Biochemist: The target is a DUF4926 domain-containing protein from an unclassified Nostoc: MSYSIADDEHETVMVRIGEIVQYIDNYGMQSEGEILSVDSDLNMLYVADGGLIATLSWIHADQLIGD
The starting nanobody, numbered sequentially, is: QVQLVESGGGSVQAGGSLRLSCAASGNISSIVFFGWFRQAPGKEREGVAALMVSNGRTYYADSVKGRFTVSLDNAKNTVYLQMNSLKPEDTALYYCAAVVPNEDDPGTTRQDYDYWGQGTQVTVSA

This is the structural model for those sequences.
Amino acid sequence: MSYSIADDEHETVMVRIGEIVQYIDNYGMQSEGEILSVDSDLNMLYVADGGLIATLSWIHADQLIGD
Amino acid sequence: QVQLVESGGGSVQAGGSLRLSCAASGNISSIVFFGWFRQAPGKEREGVAALMVSNGRTYYADSVKGRFTVSLDNAKNTVYLQMNSLKPEDTALYYCAAVVPNEDDPGTTRQDYDYWGQGTQVTVSA
Repeated sequence: MSYSIADDEHETVMVRIGEIVQYIDNYGMQSEGEILSVDSDLNMLYVADGGLIATLSWIHADQLIGD
Repeated sequence: QVQLVESGGGSVQAGGSLRLSCAASGNISSIVFFGWFRQAPGKEREGVAALMVSNGRTYYADSVKGRFTVSLDNAKNTVYLQMNSLKPEDTALYYCAAVVPNEDDPGTTRQDYDYWGQGTQVTVSA
């Protein structure tokens, strides 16, 4: 299922549950993770940051990196 | 409601191999992430290997890279840890763990595994 969210420039970006995205995490580090859920009203995504310690974070659409 | 049961532990000489299994049962379709952890006596529990279910991506501690391989058999709902070239420092109680998302408030970060097995002992003698 695809979701529509707005980035910092108010452009609509389409994302899907299960998509792997690159982002700046809530600590300022570049990370990669899988979208588990989307909150279109808040323009936020719930991502599972891969690694030895699973990190599940809500991030804002502005944190997404690249196209 | 997920249950995780480890097996495959035992004693082996340095240089040997073991394969650990973690059978998952219950509401397993909700699992998004599996991890293998270990805890040696007098030390804190540490991550060893992990696997993201959706894409099969794997992650390893530097101390085990090239020696350990984590894999998932979806048909059996079983995660494996193949341990090769074992060293005495690999001696530990090994745990399987799983993450099931529980849609917390937006803006939060969570670093907990939701379900844990009871552990299986691996002993590597010199």

Structural biologist: Every structure and change in binding here is predicted rather than measured.

Biochemist: F33D+M52K: good idea or bad idea?

Structural biologist: Bad idea; predicted binding drops. Charges replace hydrophobic side chains in CDR1 and CDR2, but neither design docks convincingly, so contacts cannot say why.

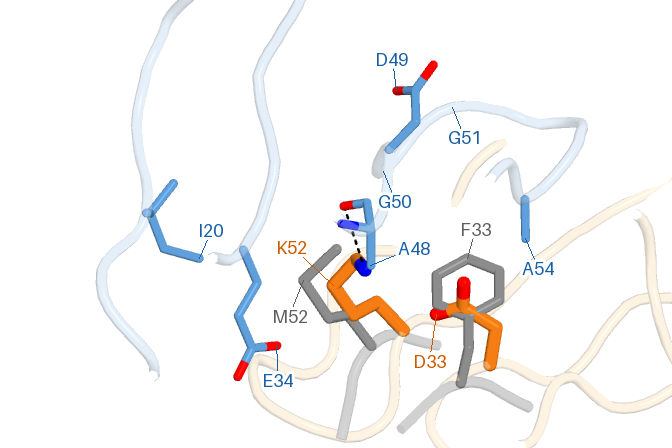
F33D+M52K near target Glu34 and Asp49, with old side chains gray, new ones orange and target residues blue. In every panel, a dashed line is a polar contact in that particular model; the description keeps to bonds found in a majority of the models.

Biochemist: True or false: S54G+P106Y strengthens binding.

Structural biologist: False; computed binding is essentially unchanged. With a CDR2 hydroxyl removed and a CDR3 aromatic added, the pose remains uncertain.

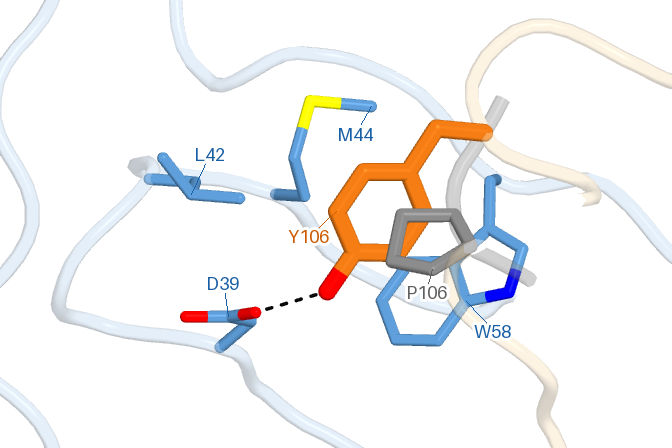
P106Y near target Leu42 and Trp58.

Biochemist: Does G107A+Q111E enhance affinity?

Structural biologist: No, predicted affinity is diminished. CDR3 trades a flexible glycine for alanine and gains an acid, with no dependable pose to interpret.

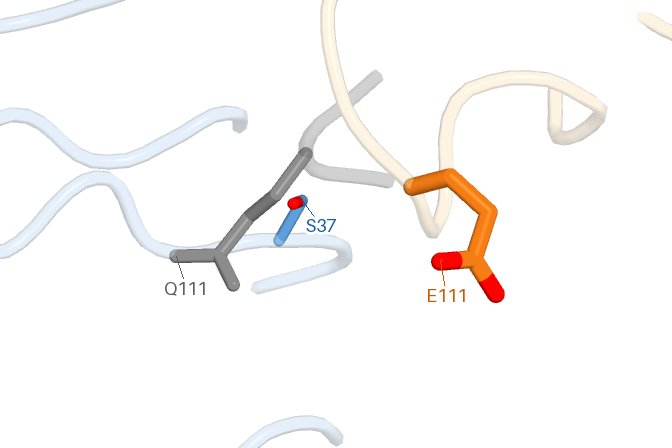
Q111E near target Ser37, with the old binder overlaid on the new pose.

Biochemist: Is R57Q+T109Y likely to gain or lose affinity?

Structural biologist: It is expected to lose. CDR2 gives up a charge and CDR3 gains bulk, but the docking is again too uncertain to explain it.

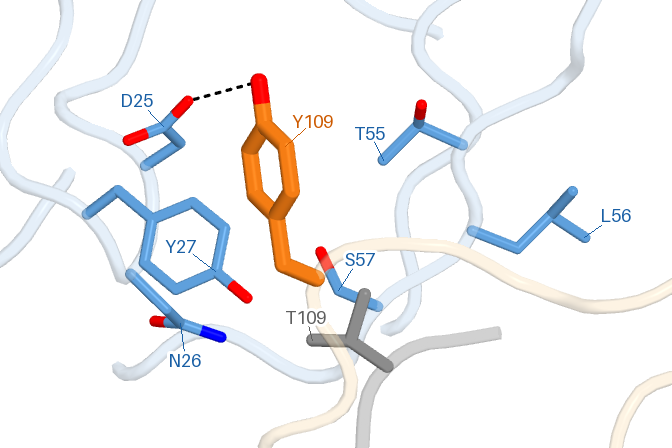
T109Y near target Asn26 and Tyr27.

Biochemist: With V99L+P101R, is the complex more or less stable?

Structural biologist: Far more stable in the prediction, and a credible pose appears. In CDR3, Leu99 rests against target Ala54 and Leu56, while Arg101 lies along target Leu36 and hydrogen-bonds to its backbone. Longer hydrophobic reach and a new donor may both help. This becomes the parent.

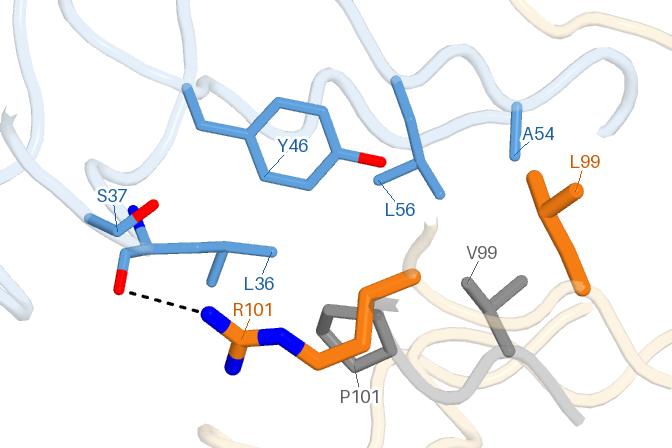
V99L+P101R with target Leu36, Ala54 and Leu56.

Biochemist: R57T+Y113V: good idea or bad?

Structural biologist: Bad; modelled binding drops. CDR2's Arg57 loses its salt bridge to target Glu32, and CDR3's Tyr113 its packing against target Ala54. The shorter replacements apparently cannot reach, and contacts gained elsewhere do not compensate.

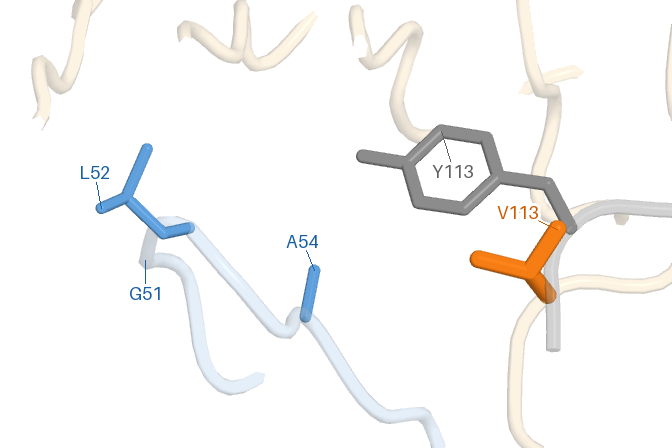
Y113V near target Leu52 and Ala54.

Biochemist: True or false: E103P+P106R strengthens binding.

Structural biologist: False; predicted binding weakens. Arg106 keeps proline's contact with target Trp58 and adds a salt bridge to target Asp39. But Pro103 gives up glutamate's hydrogen bond to target Ser37 and its packing against target Tyr46 and Trp58, which may outweigh that gain.

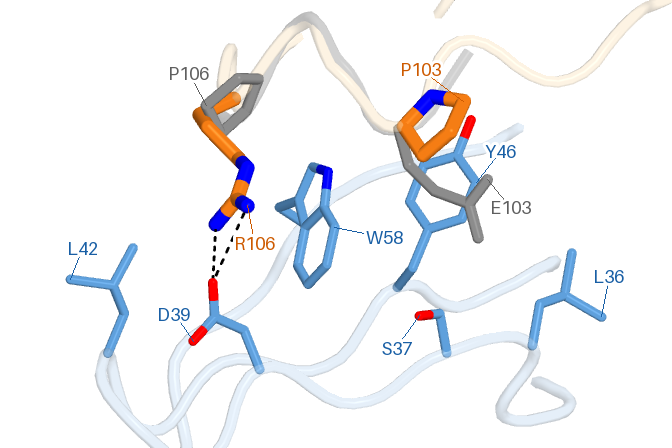
E103P+P106R with target Ser37, Asp39, Tyr46 and Trp58.

Biochemist: Does M52Y+E103W show enhanced affinity over the parent?

Structural biologist: No, computed affinity is greatly diminished, and the pose becomes unreliable. The parent's Met52 lies against target Glu34, and its Glu103 against target Tyr46 and Trp58. Bulky rings may not fit one or both places.

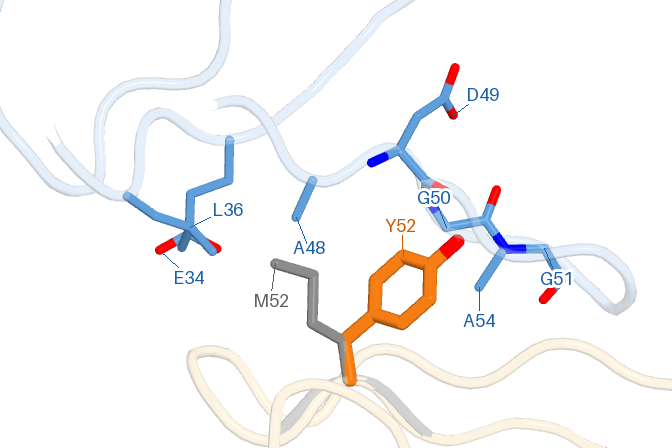
M52Y near target Glu34 and Leu36, with the variant overlaid on the parent's pose.

Biochemist: Assess R110L+D112T: gain or loss?

Structural biologist: A predicted gain. In CDR3, Arg110 meets target Leu56, whereas Leu110 settles against target Tyr27 and Thr55, and the backbone pairing with Leu56 passes to binder Gln111. Thr112 hydrogen-bonds to the backbone of target Ala54, where aspartate had no lasting contact. The loop seems to sit better along the target's strand, and this is the new parent.

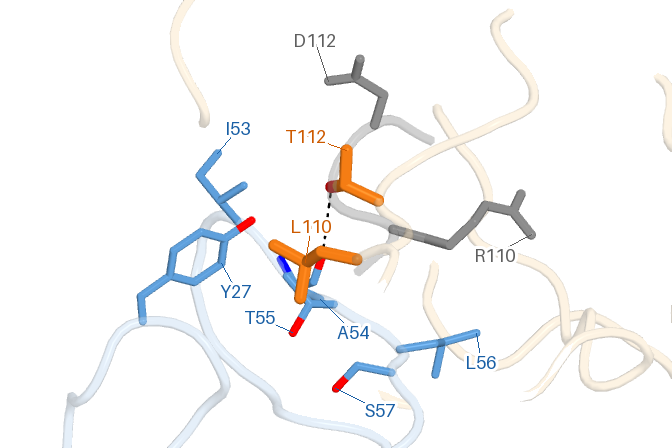
R110L+D112T with target Tyr27, Ala54, Thr55 and Leu56.

Biochemist: Would N102D+L110T make the complex more or less stable?

Structural biologist: More stable, as modelled. Thr110 keeps leucine's packing against target Tyr27 and Thr55 and adds hydrogen bonds to target Asn26 and Ser57, so a small hydroxyl side chain seems to suit this partly polar spot. Asp102 retains asparagine's backbone bond to target Tyr46, and its share is unknown. Both changes carry forward.

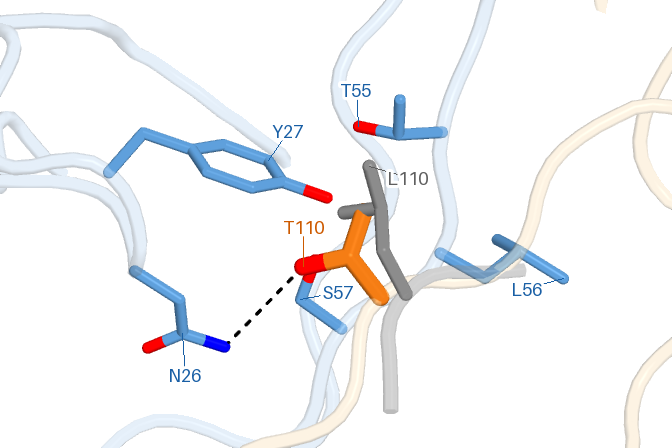
L110T with target Asn26, Tyr27, Thr55 and Ser57.

Biochemist: Is P106Q+T109R a good idea?

Structural biologist: No, predicted binding falls. Gln106 keeps proline's contact with target Trp58 but loses target Leu42. Arg109 only grazes the target, without threonine's backbone pairing to Trp58. Binder Thr110 also loses its hydrogen bonds, suggesting the loop has shifted.

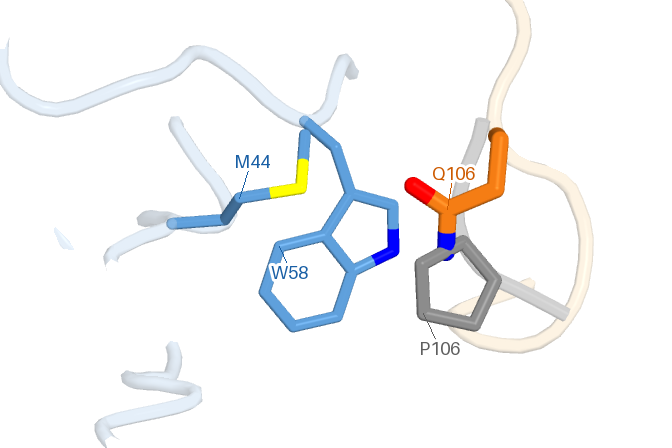
P106Q near target Met44 and Trp58, with the old binder overlaid on the new pose.

Biochemist: True or false: F33L+N55E strengthens binding.

Structural biologist: False; computed binding is far weaker. Binder Phe33 spreads across target Ala48, Asp49, Gly50, Ala54 and Leu56, while leucine reaches only Gly50 and Ala54. In CDR2, Asn55 merely brushes target Glu34, and Glu55 puts a like charge beside it. Lost packing and repulsion could both contribute.

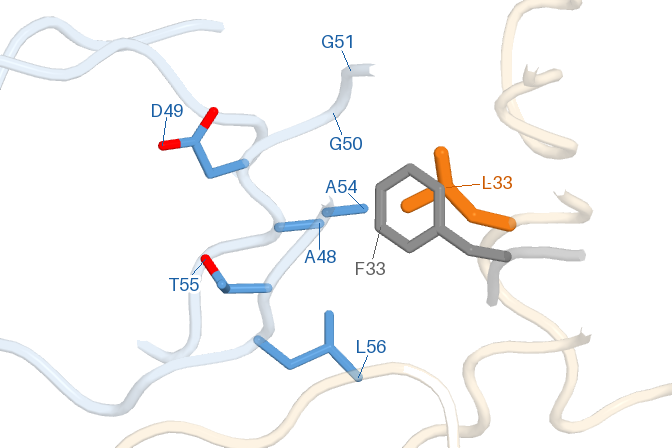
F33L with target Ala48, Gly50, Ala54 and Leu56.

Biochemist: Does L99I+D102T enhance affinity?

Structural biologist: No, it is predicted to diminish. Ile99 keeps target Ala54 and Leu56 but loses leucine's contact with target Thr55, perhaps because it branches closer to the backbone. Thr102 preserves the backbone bond to target Tyr46, so contacts reveal no cost there.

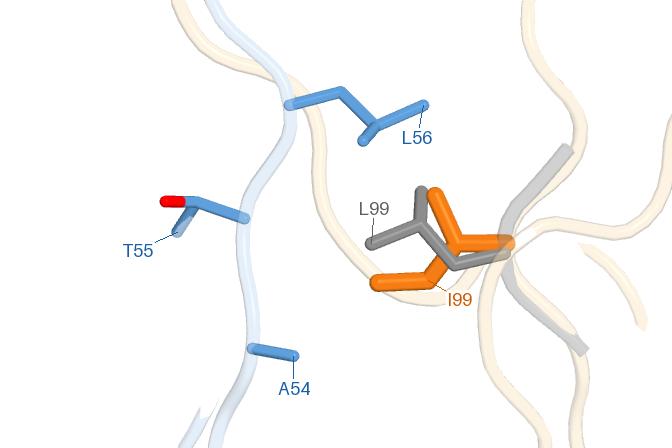
L99I with target Ala54, Thr55 and Leu56.

Biochemist: Should V53T+P106R gain or lose affinity?

Structural biologist: The expectation is a loss. Neither valine nor threonine at CDR2 position 53 engages the target consistently. Arg106 keeps the packing on target Leu42 and Trp58 and again pairs with target Asp39, while binder Thr110 loses its bond to target Asn26. Proline may help hold the loop's shape, but the contacts only partly explain this.

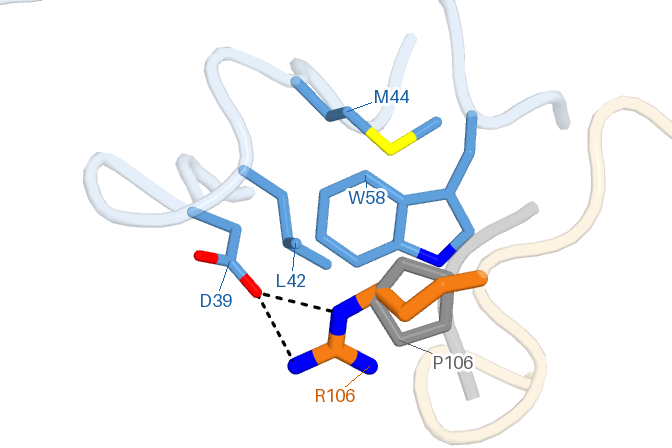
P106R with target Asp39, Leu42 and Trp58.

Biochemist: With D102M+Q111W, is the complex more or less stable?

Structural biologist: Much less stable, by prediction. Trp111 keeps the backbone pairing and packing with target Leu56 but loses glutamine's hydrogen bond to target Tyr46. Met102 keeps its backbone bond to that tyrosine. The missing polar contact may matter, though it hardly explains so large a drop.

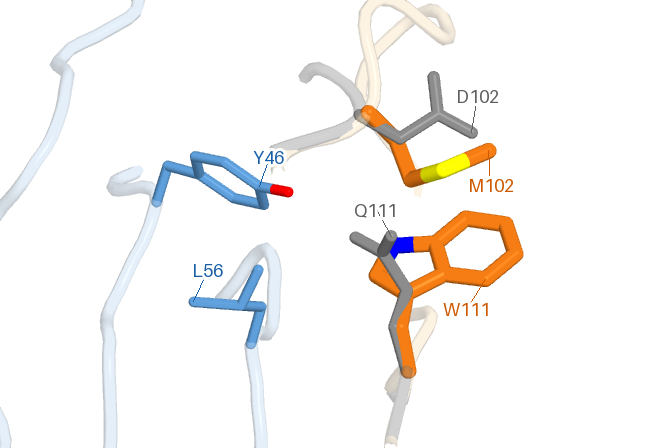
D102M+Q111W with target Tyr46 and Leu56.

Biochemist: F33L+Y113R: good idea or bad?

Structural biologist: Bad; modelled binding drops sharply, and no trustworthy pose remains. The parent's Phe33 and Tyr113 both lean on target Ala54, so losing both rings plausibly uncovers that hydrophobic patch.

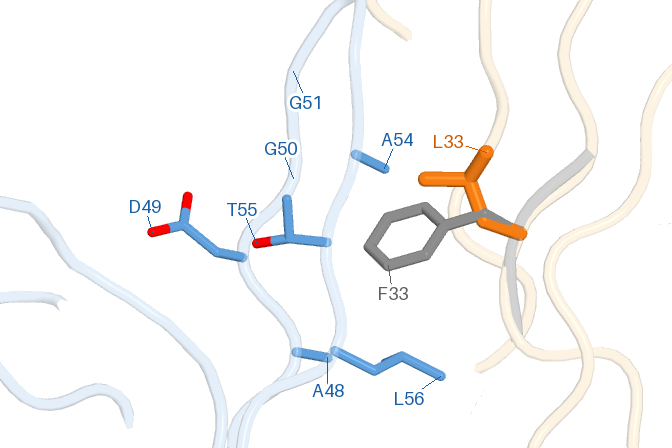
F33L near target Ala48, Ala54 and Leu56, with the variant overlaid on the parent's pose.

Biochemist: True or false: F33I+D102E strengthens binding.

Structural biologist: False; predicted binding is much weaker. Like leucine, Ile33 touches only target Gly50 and Ala54, and binder framework residue Phe37 loses target Ile53. Glu102 retains the backbone bond to target Tyr46. The pattern suggests a need for phenylalanine's broad ring, although position 33 is never changed alone.

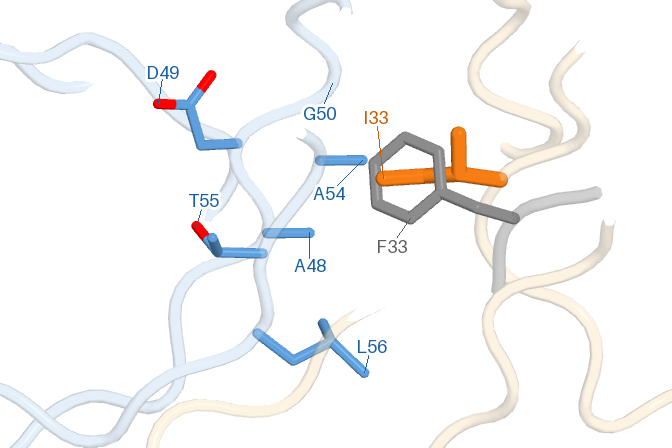
F33I with target Ala48, Gly50, Ala54 and Leu56.

Biochemist: Which design comes out best overall?

Structural biologist: The one carrying V99L+P101R+N102D+R110T+D112T, all in CDR3. Its predicted binding is far better than the start's, with moderate confidence in the interface. Its sequence is: QVQLVESGGGSVQAGGSLRLSCAASGNISSIVFFGWFRQAPGKEREGVAALMVSNGRTYYADSVKGRFTVSLDNAKNTVYLQMNSLKPEDTALYYCAALVRDEDDPGTTTQTYDYWGQGTQVTVSA

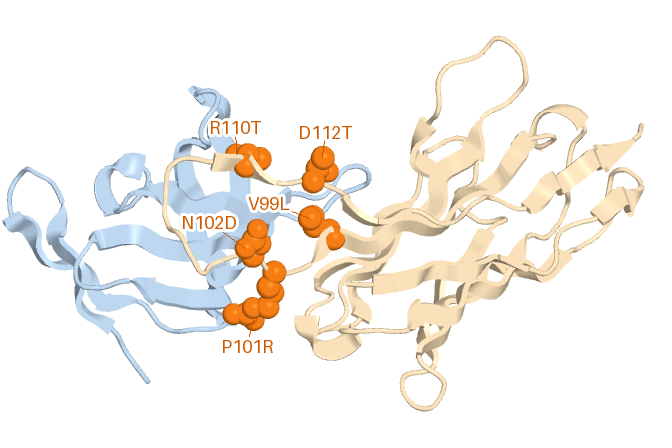
The whole final complex, with the target pale blue, the binder pale orange and side chains differing from the start as orange spheres.

Biochemist: What does this target want from a binder?

Structural biologist: The predictions favor hydrophobic cover around target Ala54 and Leu56, from an aromatic ring at binder position 33, leucine at 99 and tyrosine at 113. They also favor CDR3 running along the target's strand, with the backbones of binder Thr109 and Gln111 paired to target Trp58 and Leu56.

Around that core, they favor small hydroxyl side chains at binder 110 and 112, glutamine at 111 for target Tyr46, and arginine at 101 for the backbone of target Leu36. Binder Glu103 and Pro106 flank target Trp58, and Asp102 is worth keeping, though its side chain's role is unclear.

They disfavor smaller side chains at binder 33, bulky rings at 52, 103 or 111, and an acid facing target Glu34. A new salt bridge to target Asp39 does not guarantee a gain. Because every trial pairs its changes, each single-position preference remains an inference.